The target is the delta subunit of the F0F1 ATP synthase from Mycoplasmopsis cynos, possibly just one domain of it. The site spans neighboring helices and their adjoining loops, a surface that mixes greasy side chains with polar and charged ones.

Target sequence: MYQKSHASAYAVAIFDIVQEEKEDKFKKLQNEFELLKEIIDSNPEFIDYLKNDSISETTRLETIDLAFKDFDWIITNTLKVVTIRKAITYLKKIIIEYLKLSNRHLKVRYIQVVSRLSIIRKATWRYKIKITKNHT

The starting design, a 64-residue minibinder: SRPKAADEPLTPREVRDLTAIFRIAVSLYRRGRMSAETLRELVDPLKEQFGLHVEEVYERVAAE

Predicted complex (target, then binder):
């Protein structure tokens, strides 16, 4: 119960931050959170490293900044916040919950764009079929 | 935590932690999400903190 509540709260906070930035950022962050999830799934010992209180917090945060230097600041900030707050065990669920919110948001936008493009592509497709039939 | 002497052995826990860091870094490098320069920036301070045996851990991970 508490675990679900914490993960959802983090995911909503991340979603709200992304929504306040730029609309185009949703696609970038969806890709980067998906990659982060994949990397962590393949390397679960990194979570154990971030949980290791025998290593100073400063060192663990610096590792995040260096390793994820190429990622958006929201990615590195999410990792640092869950590390500081000792919530790193929720990270996978936070990512999953964020991706649900992001996917729902992007699906609405995608449907609007595809509906307009499908009219144009149907016309182009019919033209190409007509040319092919006449040639045979 | 104090720097190790250059040739001081790594503890099993230090080996595990360094391995975890290097696996993330090498994975990101192979995916084009980390430059060779950033990878060196990550490895070099660890050698200063943990000594020369860090390179052996890195090379083992990179060979995976």
């Amino acid at each position: 119960m508490y675990q679900k509540s914490h993960a959802s709260a983090y995911a909503v906070a991340i979603f709200d931050i992304v929504q306040e930035e730029k609309e185009d950022k949703f696609k970038k962050l969806q890709n980067e959170f998906e990659l982060l999830k994949e990397i962590i799934d393949s390397n679960p010992e990194f979570i154990d490293y971030l949980k290791n209180d025998s290593i100073s917090e400063t060192t663990r945060l610096e590792t995040i900044d260096l390793a994820f230097k190429d990622f958006d600041w929201i990615i590195t900030n999410t990792l640092k916040v869950v590390t500081i707050r000792k919530a790193i065990t929720y990270l996978k669920k936070i990512i999953i919950e964020y991706l649900k919110l992001s996917n729902r948001h992007l699906k609405v936008r995608y449907i609007q764009v595809v509906s307009r493009l499908s009219i144009i592509r149907k016309a182009t497709w019919r033209y190409k079929i007509k040319i092919t039939k006449n040639h045979t | 935590s104090r720097p190790k002497a250059a040739d001081e052995p790594l503890t099993p826990r230090e080996v595990r932690d360094l391995t975890a860091i290097f696996r993330i870094a090498v994975s990101l490098y192979r995916r084009g999400r980390m430059s060779a320069e950033t990878l060196r920036e990550l490895v070099d301070p660890l050698k200063e903190q943990f000594g020369l045996h860090v390179e052996e851990v890195y090379e083992r991970v990179a060979a995976e």

All structures and changes in binding described here are computed, not measured. Each variant is built on the best design so far, the incumbent, and compared with it. Substitutions are always in the binder, and the residues they are said to touch belong to the target.

The first variant changes isoleucine 21 to histidine and arginine 33 to histidine. Ile21, in the binder's first helix, rests on the target's Tyr49 and Thr63. Arg33, in the following loop, forms salt bridges with Glu32 and Asp70, hydrogen-bonds to the Asp70 backbone and leans on Phe71. The pair is predicted to bind far worse. No reliable complex emerges, and the blame cannot be divided.

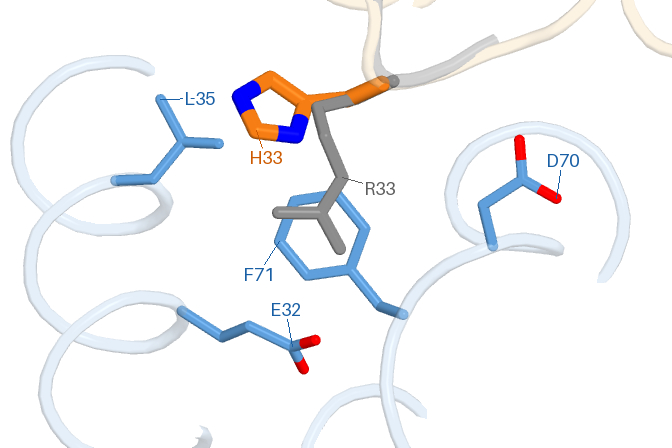
Arginine 33 to histidine near Glu32, Asp70 and Phe71, with the old side chain gray, the new one orange and target residues blue. The close-ups each come from a single predicted structure, whose polar contacts are dashed; the description keeps to bonds found in a majority of the models.

Next comes arginine 33 to isoleucine alone, at the same contact with Glu32, Asp70 and Phe71. Predicted binding is much worse. Isoleucine reaches only Leu35, and a short, uncharged side chain probably has nothing to offer the acidic residues here.

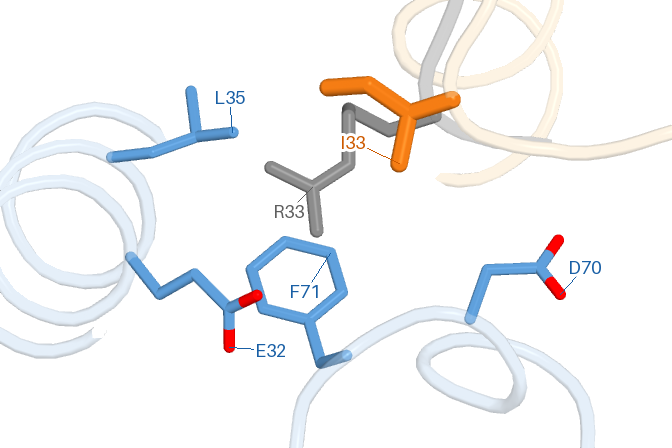
Arginine 33 to isoleucine, with the target's Glu32, Leu35, Asp70 and Phe71.

Isoleucine 21 to tyrosine puts a ring against Tyr49 and Thr63. This variant is predicted to bind worse. Tyrosine keeps those partners, adds Ala67 and hydrogen-bonds to the Thr63 backbone, but the binder's Arg33 loses its salt bridge to Asp70. The extra bulk may nudge the binder out of place.

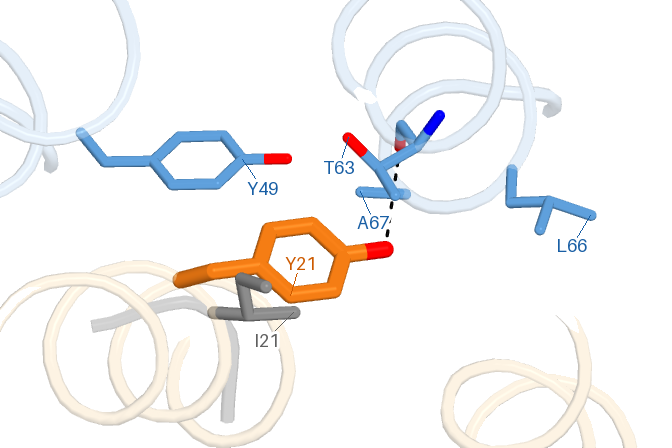
Isoleucine 21 to tyrosine, with the target's Tyr49, Thr63 and Ala67.

A turn along the helix, isoleucine 24 to lysine replaces a side chain nestled among Ile39, Asn43, Phe46 and Phe68. The variant is predicted to bind far worse, and it finds no dependable placement. Burying a charge in such an oily pocket is the likely cost.

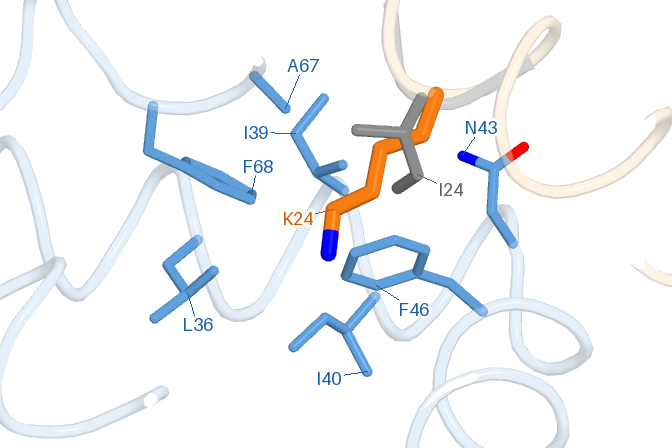
Isoleucine 24 to lysine, laid onto the incumbent's pose near the target's Ile39, Asn43, Phe46 and Phe68.

In the binder's second helix, leucine 42 to valine shortens a residue lying against Leu66. Binding is predicted to be much worse. Valine still touches Leu66, but the binder's Asp17, Ile21 and Arg33 each give up a contact. Perhaps the shorter side chain lets the binder tilt, and valine also suits helices less well.

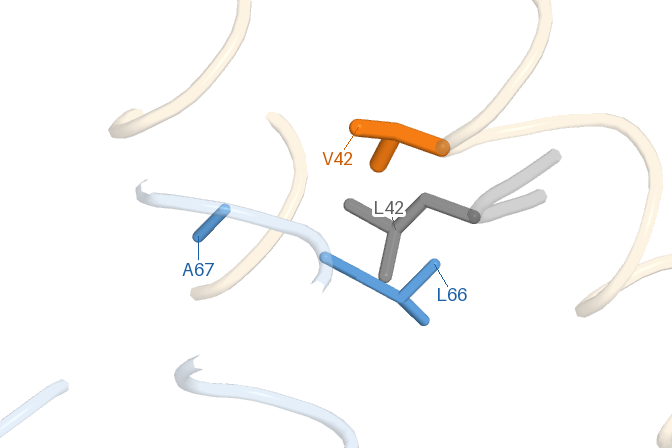
Leucine 42 to valine, with the target's Leu66 and Ala67.

The following variant combines serine 27 to phenylalanine, where the first helix only grazes Ile39, with leucine 42 to alanine at the Leu66 contact. It is predicted to bind far worse, with no convincing docked structure. Shortening position 42 could be enough, as valine suggests, but crowding by the new ring cannot be excluded.

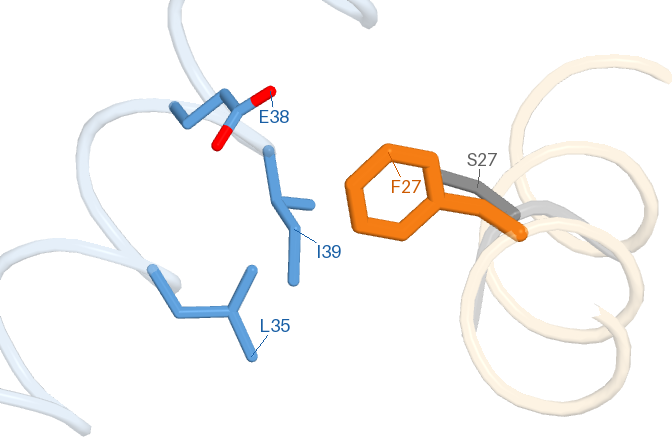
Serine 27 to phenylalanine, with the target's Leu35, Glu38 and Ile39.

Leucine 28 to alanine trims a first-helix side chain that sits against Ile39, Phe68 and Phe71. The prediction is for far worse binding, and the complex is too uncertain to read. Alanine presumably leaves a hole in this hydrophobic cluster.

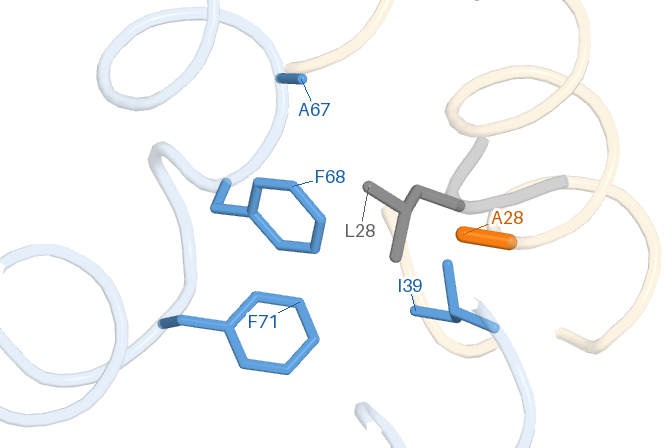
Leucine 28 to alanine, with the target's Ile39, Phe68 and Phe71.

Alanine 20 to leucine enlarges a residue where the first helix meets Glu45. This is predicted to bind much worse, again without a trustworthy pose. The helix may run too close to the target here to fit a leucine.

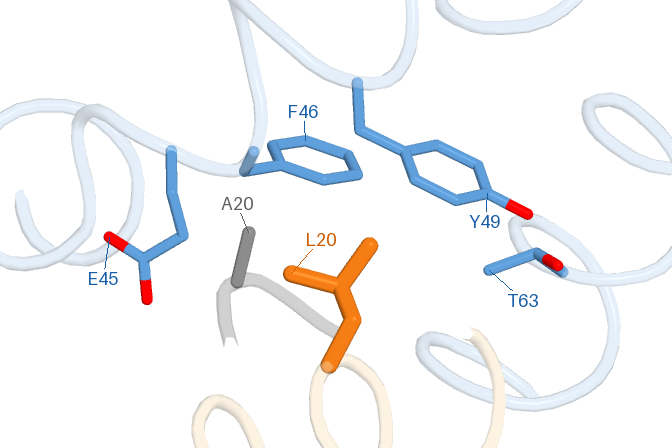
Alanine 20 to leucine, with the target's Glu45, Phe46 and Tyr49.

Arginine 33 to lysine retains the positive charge that pairs with Glu32 and Asp70. The variant is predicted to bind worse, though the drop is smaller than with isoleucine. Lysine keeps the Glu32 salt bridge and touches Leu35 and Phe71, but lets go of Asp70. Arginine's broad, forked tip seems better able to serve both acids at once.

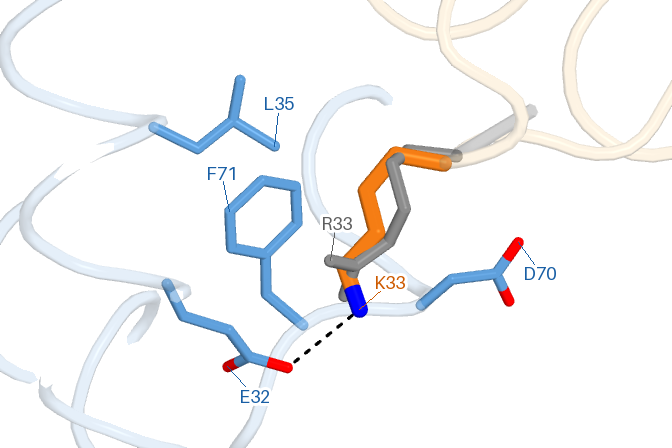
Arginine 33 to lysine, with the target's Glu32, Leu35, Asp70 and Phe71.

Aspartate 17 to glycine now comes with leucine 42 to methionine. Asp17, in the first helix, touches Tyr49 and Ile55 and hydrogen-bonds to Asn52, while Leu42 touches Leu66. The pair is predicted to bind better, and both substitutions enter the incumbent. Glycine hardly meets the target, but the binder's Arg13 gains a backbone hydrogen bond to Asn52, and methionine spreads across Thr63, Leu66 and Ala67. Either the wider packing or the removal of a charge beside a greasy patch could be responsible.

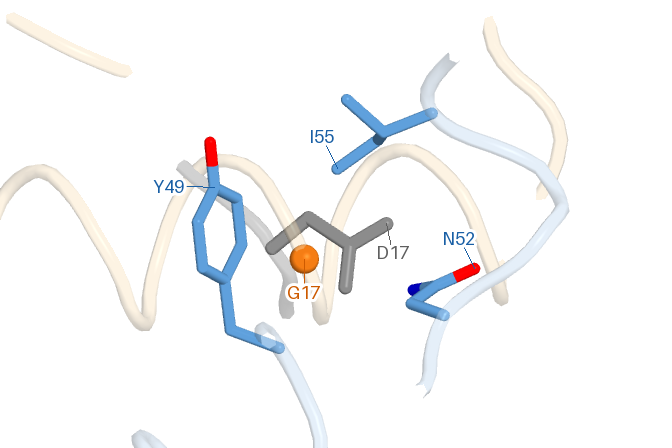
Aspartate 17 to glycine, with the target's Tyr49, Asn52 and Ile55.

Serine 1 to glutamate, at a terminus with no lasting target contact, is paired with methionine 42 to valine, over Thr63, Leu66 and Ala67. Together they are predicted to bind far worse. Glutamate merely brushes Ser56, valine loses Thr63, and the binder's Gln49 loses its hydrogen bonds to Ser56. Valine is the likelier cause, given its earlier showing alone.

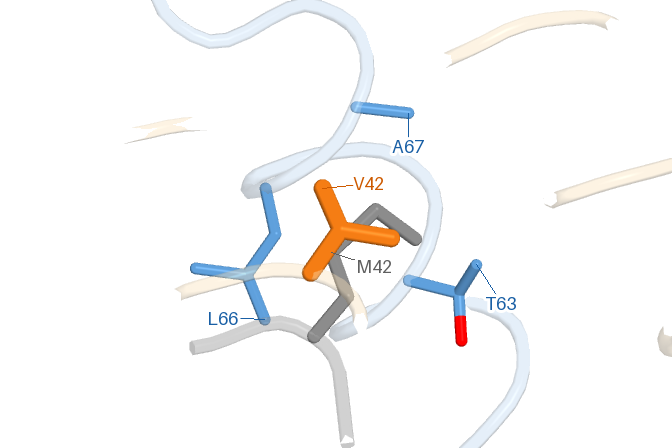
Methionine 42 to valine, with the target's Thr63, Leu66 and Ala67.

Back in the first helix are arginine 13 to methionine and arginine 23 to valine. Arg13 hydrogen-bonds to Asn52 and touches Ser54, and Arg23 forms a salt bridge with Glu45. Predicted binding is about the same, so the incumbent stays. Methionine keeps the backbone bond to Asn52, valine just skims Asn43, and the binder's Arg16 picks up a salt bridge with Asp48. These outer polar contacts appear replaceable.

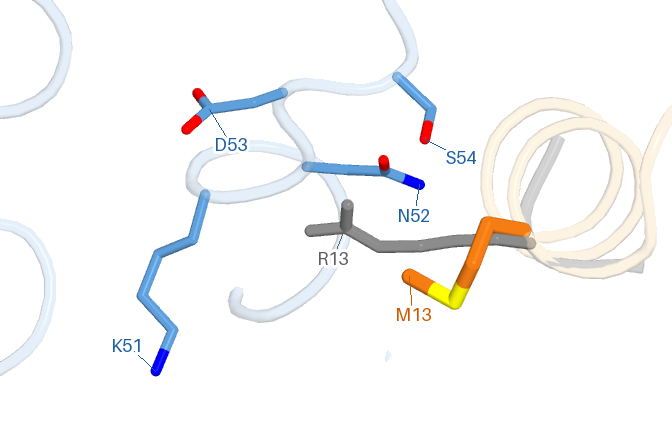
Arginine 13 to methionine, with the target's Asn52 and Ser54.

Methionine 34 to leucine alters a loop residue resting on Ala67. It is predicted to bind about equally well and is not adopted. Leucine touches Ala67 too, so either hydrophobic side chain seems to serve.

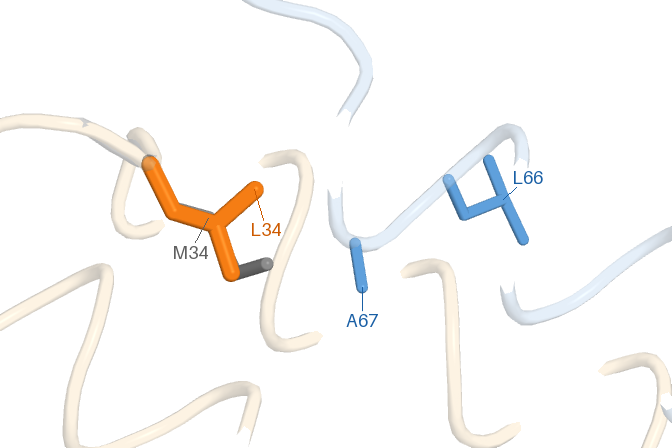
Methionine 34 to leucine, with the target's Leu66 and Ala67.

Arginine 23 to lysine, opposite Glu45, is tried with arginine 33 to serine, opposite Glu32, Asp70 and Phe71. This combination is predicted to bind much worse. Lysine preserves its salt bridge, whereas serine holds on to Phe71 alone. Losing the acidic partners of position 33 is the probable reason, in line with the other replacements there.

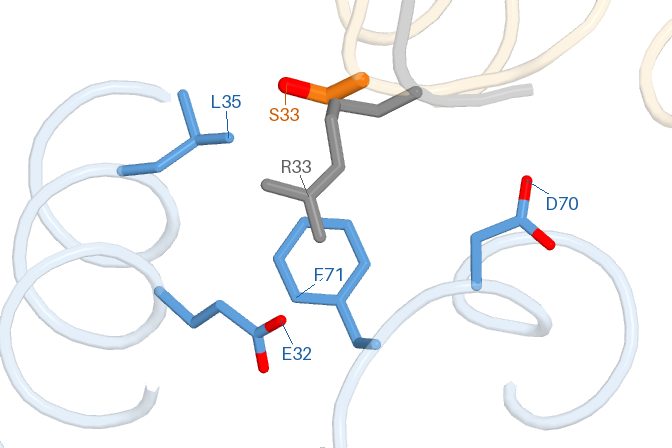
Arginine 33 to serine, with the target's Glu32, Asp70 and Phe71.

Glutamine 49 to glutamate adds a charge in the second helix, where the side chain hydrogen-bonds to Thr59 and to Ser56, including its backbone. The variant is predicted to bind better and becomes the incumbent. Glutamate makes the same contacts, so these do not explain the gain, though a carboxylate may accept the hydrogen bonds more strongly.

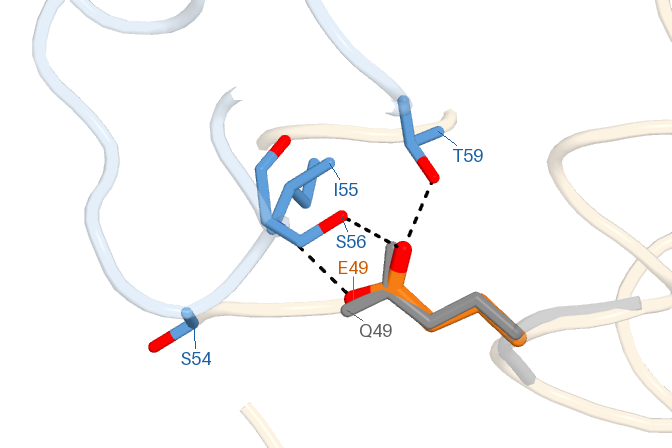
Glutamine 49 to glutamate, with the target's Ile55, Ser56 and Thr59.

Glycine 17 to arginine restores a side chain where the binder only skirts Tyr49, Asn52 and Ile55. It is predicted to bind worse. Arginine lies along Tyr49 and Thr59, hydrogen-bonds to Thr63 and forms a salt bridge with Glu62, while the binder's Arg13 loses its hydrogen bonds to Asn52. The new bonds may not repay tucking a charge into the interface and leaving Asn52 unattended.

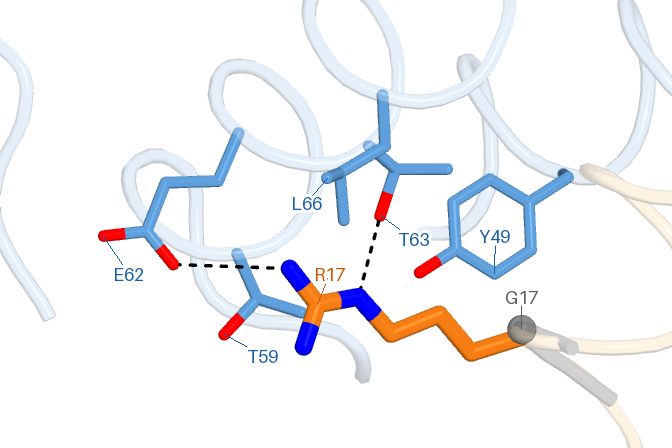
Glycine 17 to arginine, with the old binder laid onto the new pose near the target's Tyr49, Thr59, Glu62 and Thr63.

Glycine 17 to tyrosine, at that same gap, is combined with glutamate 49 to tryptophan, which replaces the hydrogen-bond partner of Ser56 and Thr59. The pair is predicted to bind better, and both are carried forward. Tyrosine covers Asp48, Tyr49, Asn52 and Ile55 and hydrogen-bonds to Asn52, while tryptophan lies over Ile55, Ser56 and Thr59. The binder's Phe50 also gains a contact with the target's Tyr49. Broad aromatic packing plausibly outweighs the lost polar bonds, including those of the binder's Arg13 and Arg23, though neither ring can be credited alone.

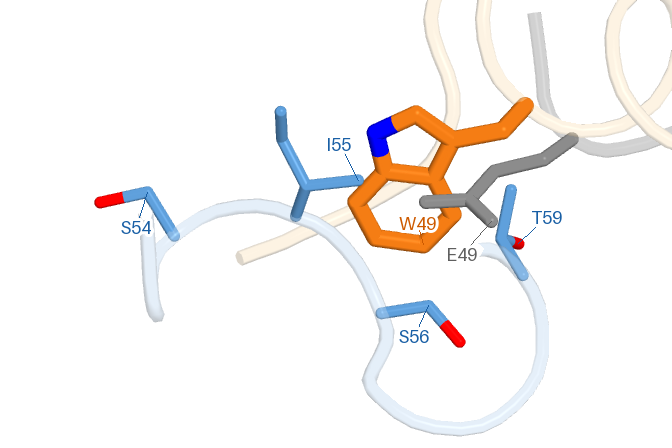
Glutamate 49 to tryptophan, with the target's Ile55, Ser56 and Thr59.

Tyrosine 17 to phenylalanine removes the hydroxyl from the residue bonded to Asn52, and methionine 42 to leucine changes the one now touching Leu66 and Ala67. Predicted binding is essentially unchanged, and the incumbent remains. Phenylalanine covers the same patch without the hydrogen bond, and leucine meets Thr63 and Leu66. The ring seems to matter more than its hydroxyl.

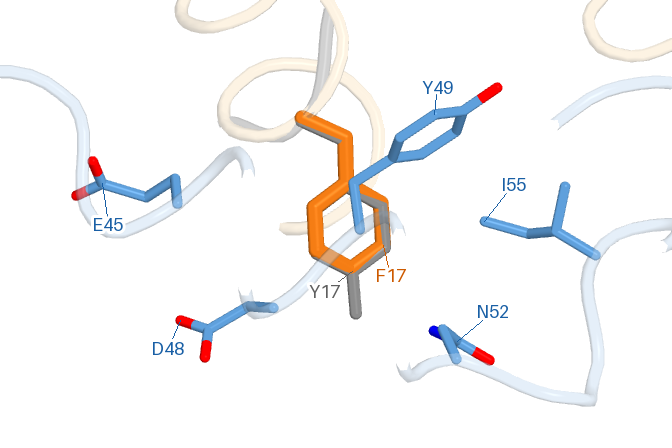
Tyrosine 17 to phenylalanine, with the target's Asp48, Tyr49, Asn52 and Ile55.

Methionine 42 to leucine is also tested alone, at the contact with Leu66 and Ala67. It is predicted to bind about the same, so methionine stays. Leucine again trades Ala67 for Thr63. The tie suggests that the hydroxyl at position 17 is indeed dispensable, and hints that the earlier paired gain owed more to removing Asp17 than to adding methionine.

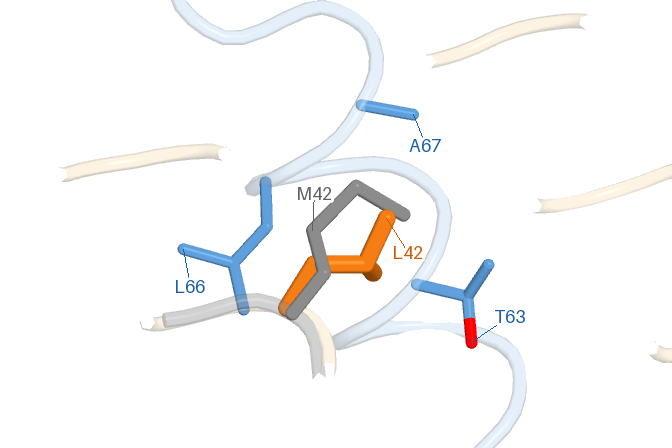
Methionine 42 to leucine, with the target's Thr63, Leu66 and Ala67.

The best design carries Tyr17, Met42 and Trp49 in place of the original aspartate, leucine and glutamine. It is predicted to bind far better than the start, with a confidently modelled interface.

Its sequence: SRPKAADEPLTPREVRYLTAIFRIAVSLYRRGRMSAETLREMVDPLKEWFGLHVEEVYERVAAE

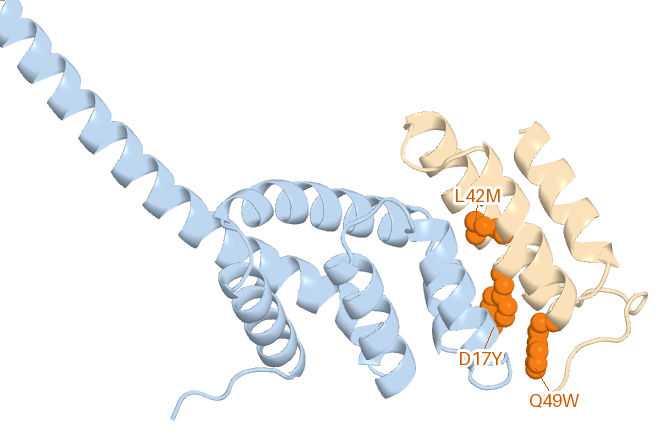
The final complex, with the target pale blue, the binder pale orange and the side chains that differ from the start as orange spheres.

For this target, the predictions favor a snug hydrophobic stripe along the binder's first helix. That means a small Ala20, Ile21 against the target's Tyr49 and Thr63, and Ile24 and Leu28 filling the surface formed by its Ile39, Phe46, Phe68 and Phe71. In the loop, they favor arginine at 33 to engage the target's Glu32 and Asp70 together. Binder position 42 takes leucine or methionine against the target's Leu66, and 34 accepts either as well.

Around the target's Ile55, the favored arrangement is tyrosine or phenylalanine at binder position 17 together with tryptophan at 49, while the arginines at 13 and 23 look negotiable. The predictions argue against extra bulk at 20 or 21, a charge at 17 or 24, a shorter side chain at 28 or 42, and giving up Arg33. A new hydrogen bond or salt bridge is no guarantee of better predicted binding, and seems to count for less here than a close fit.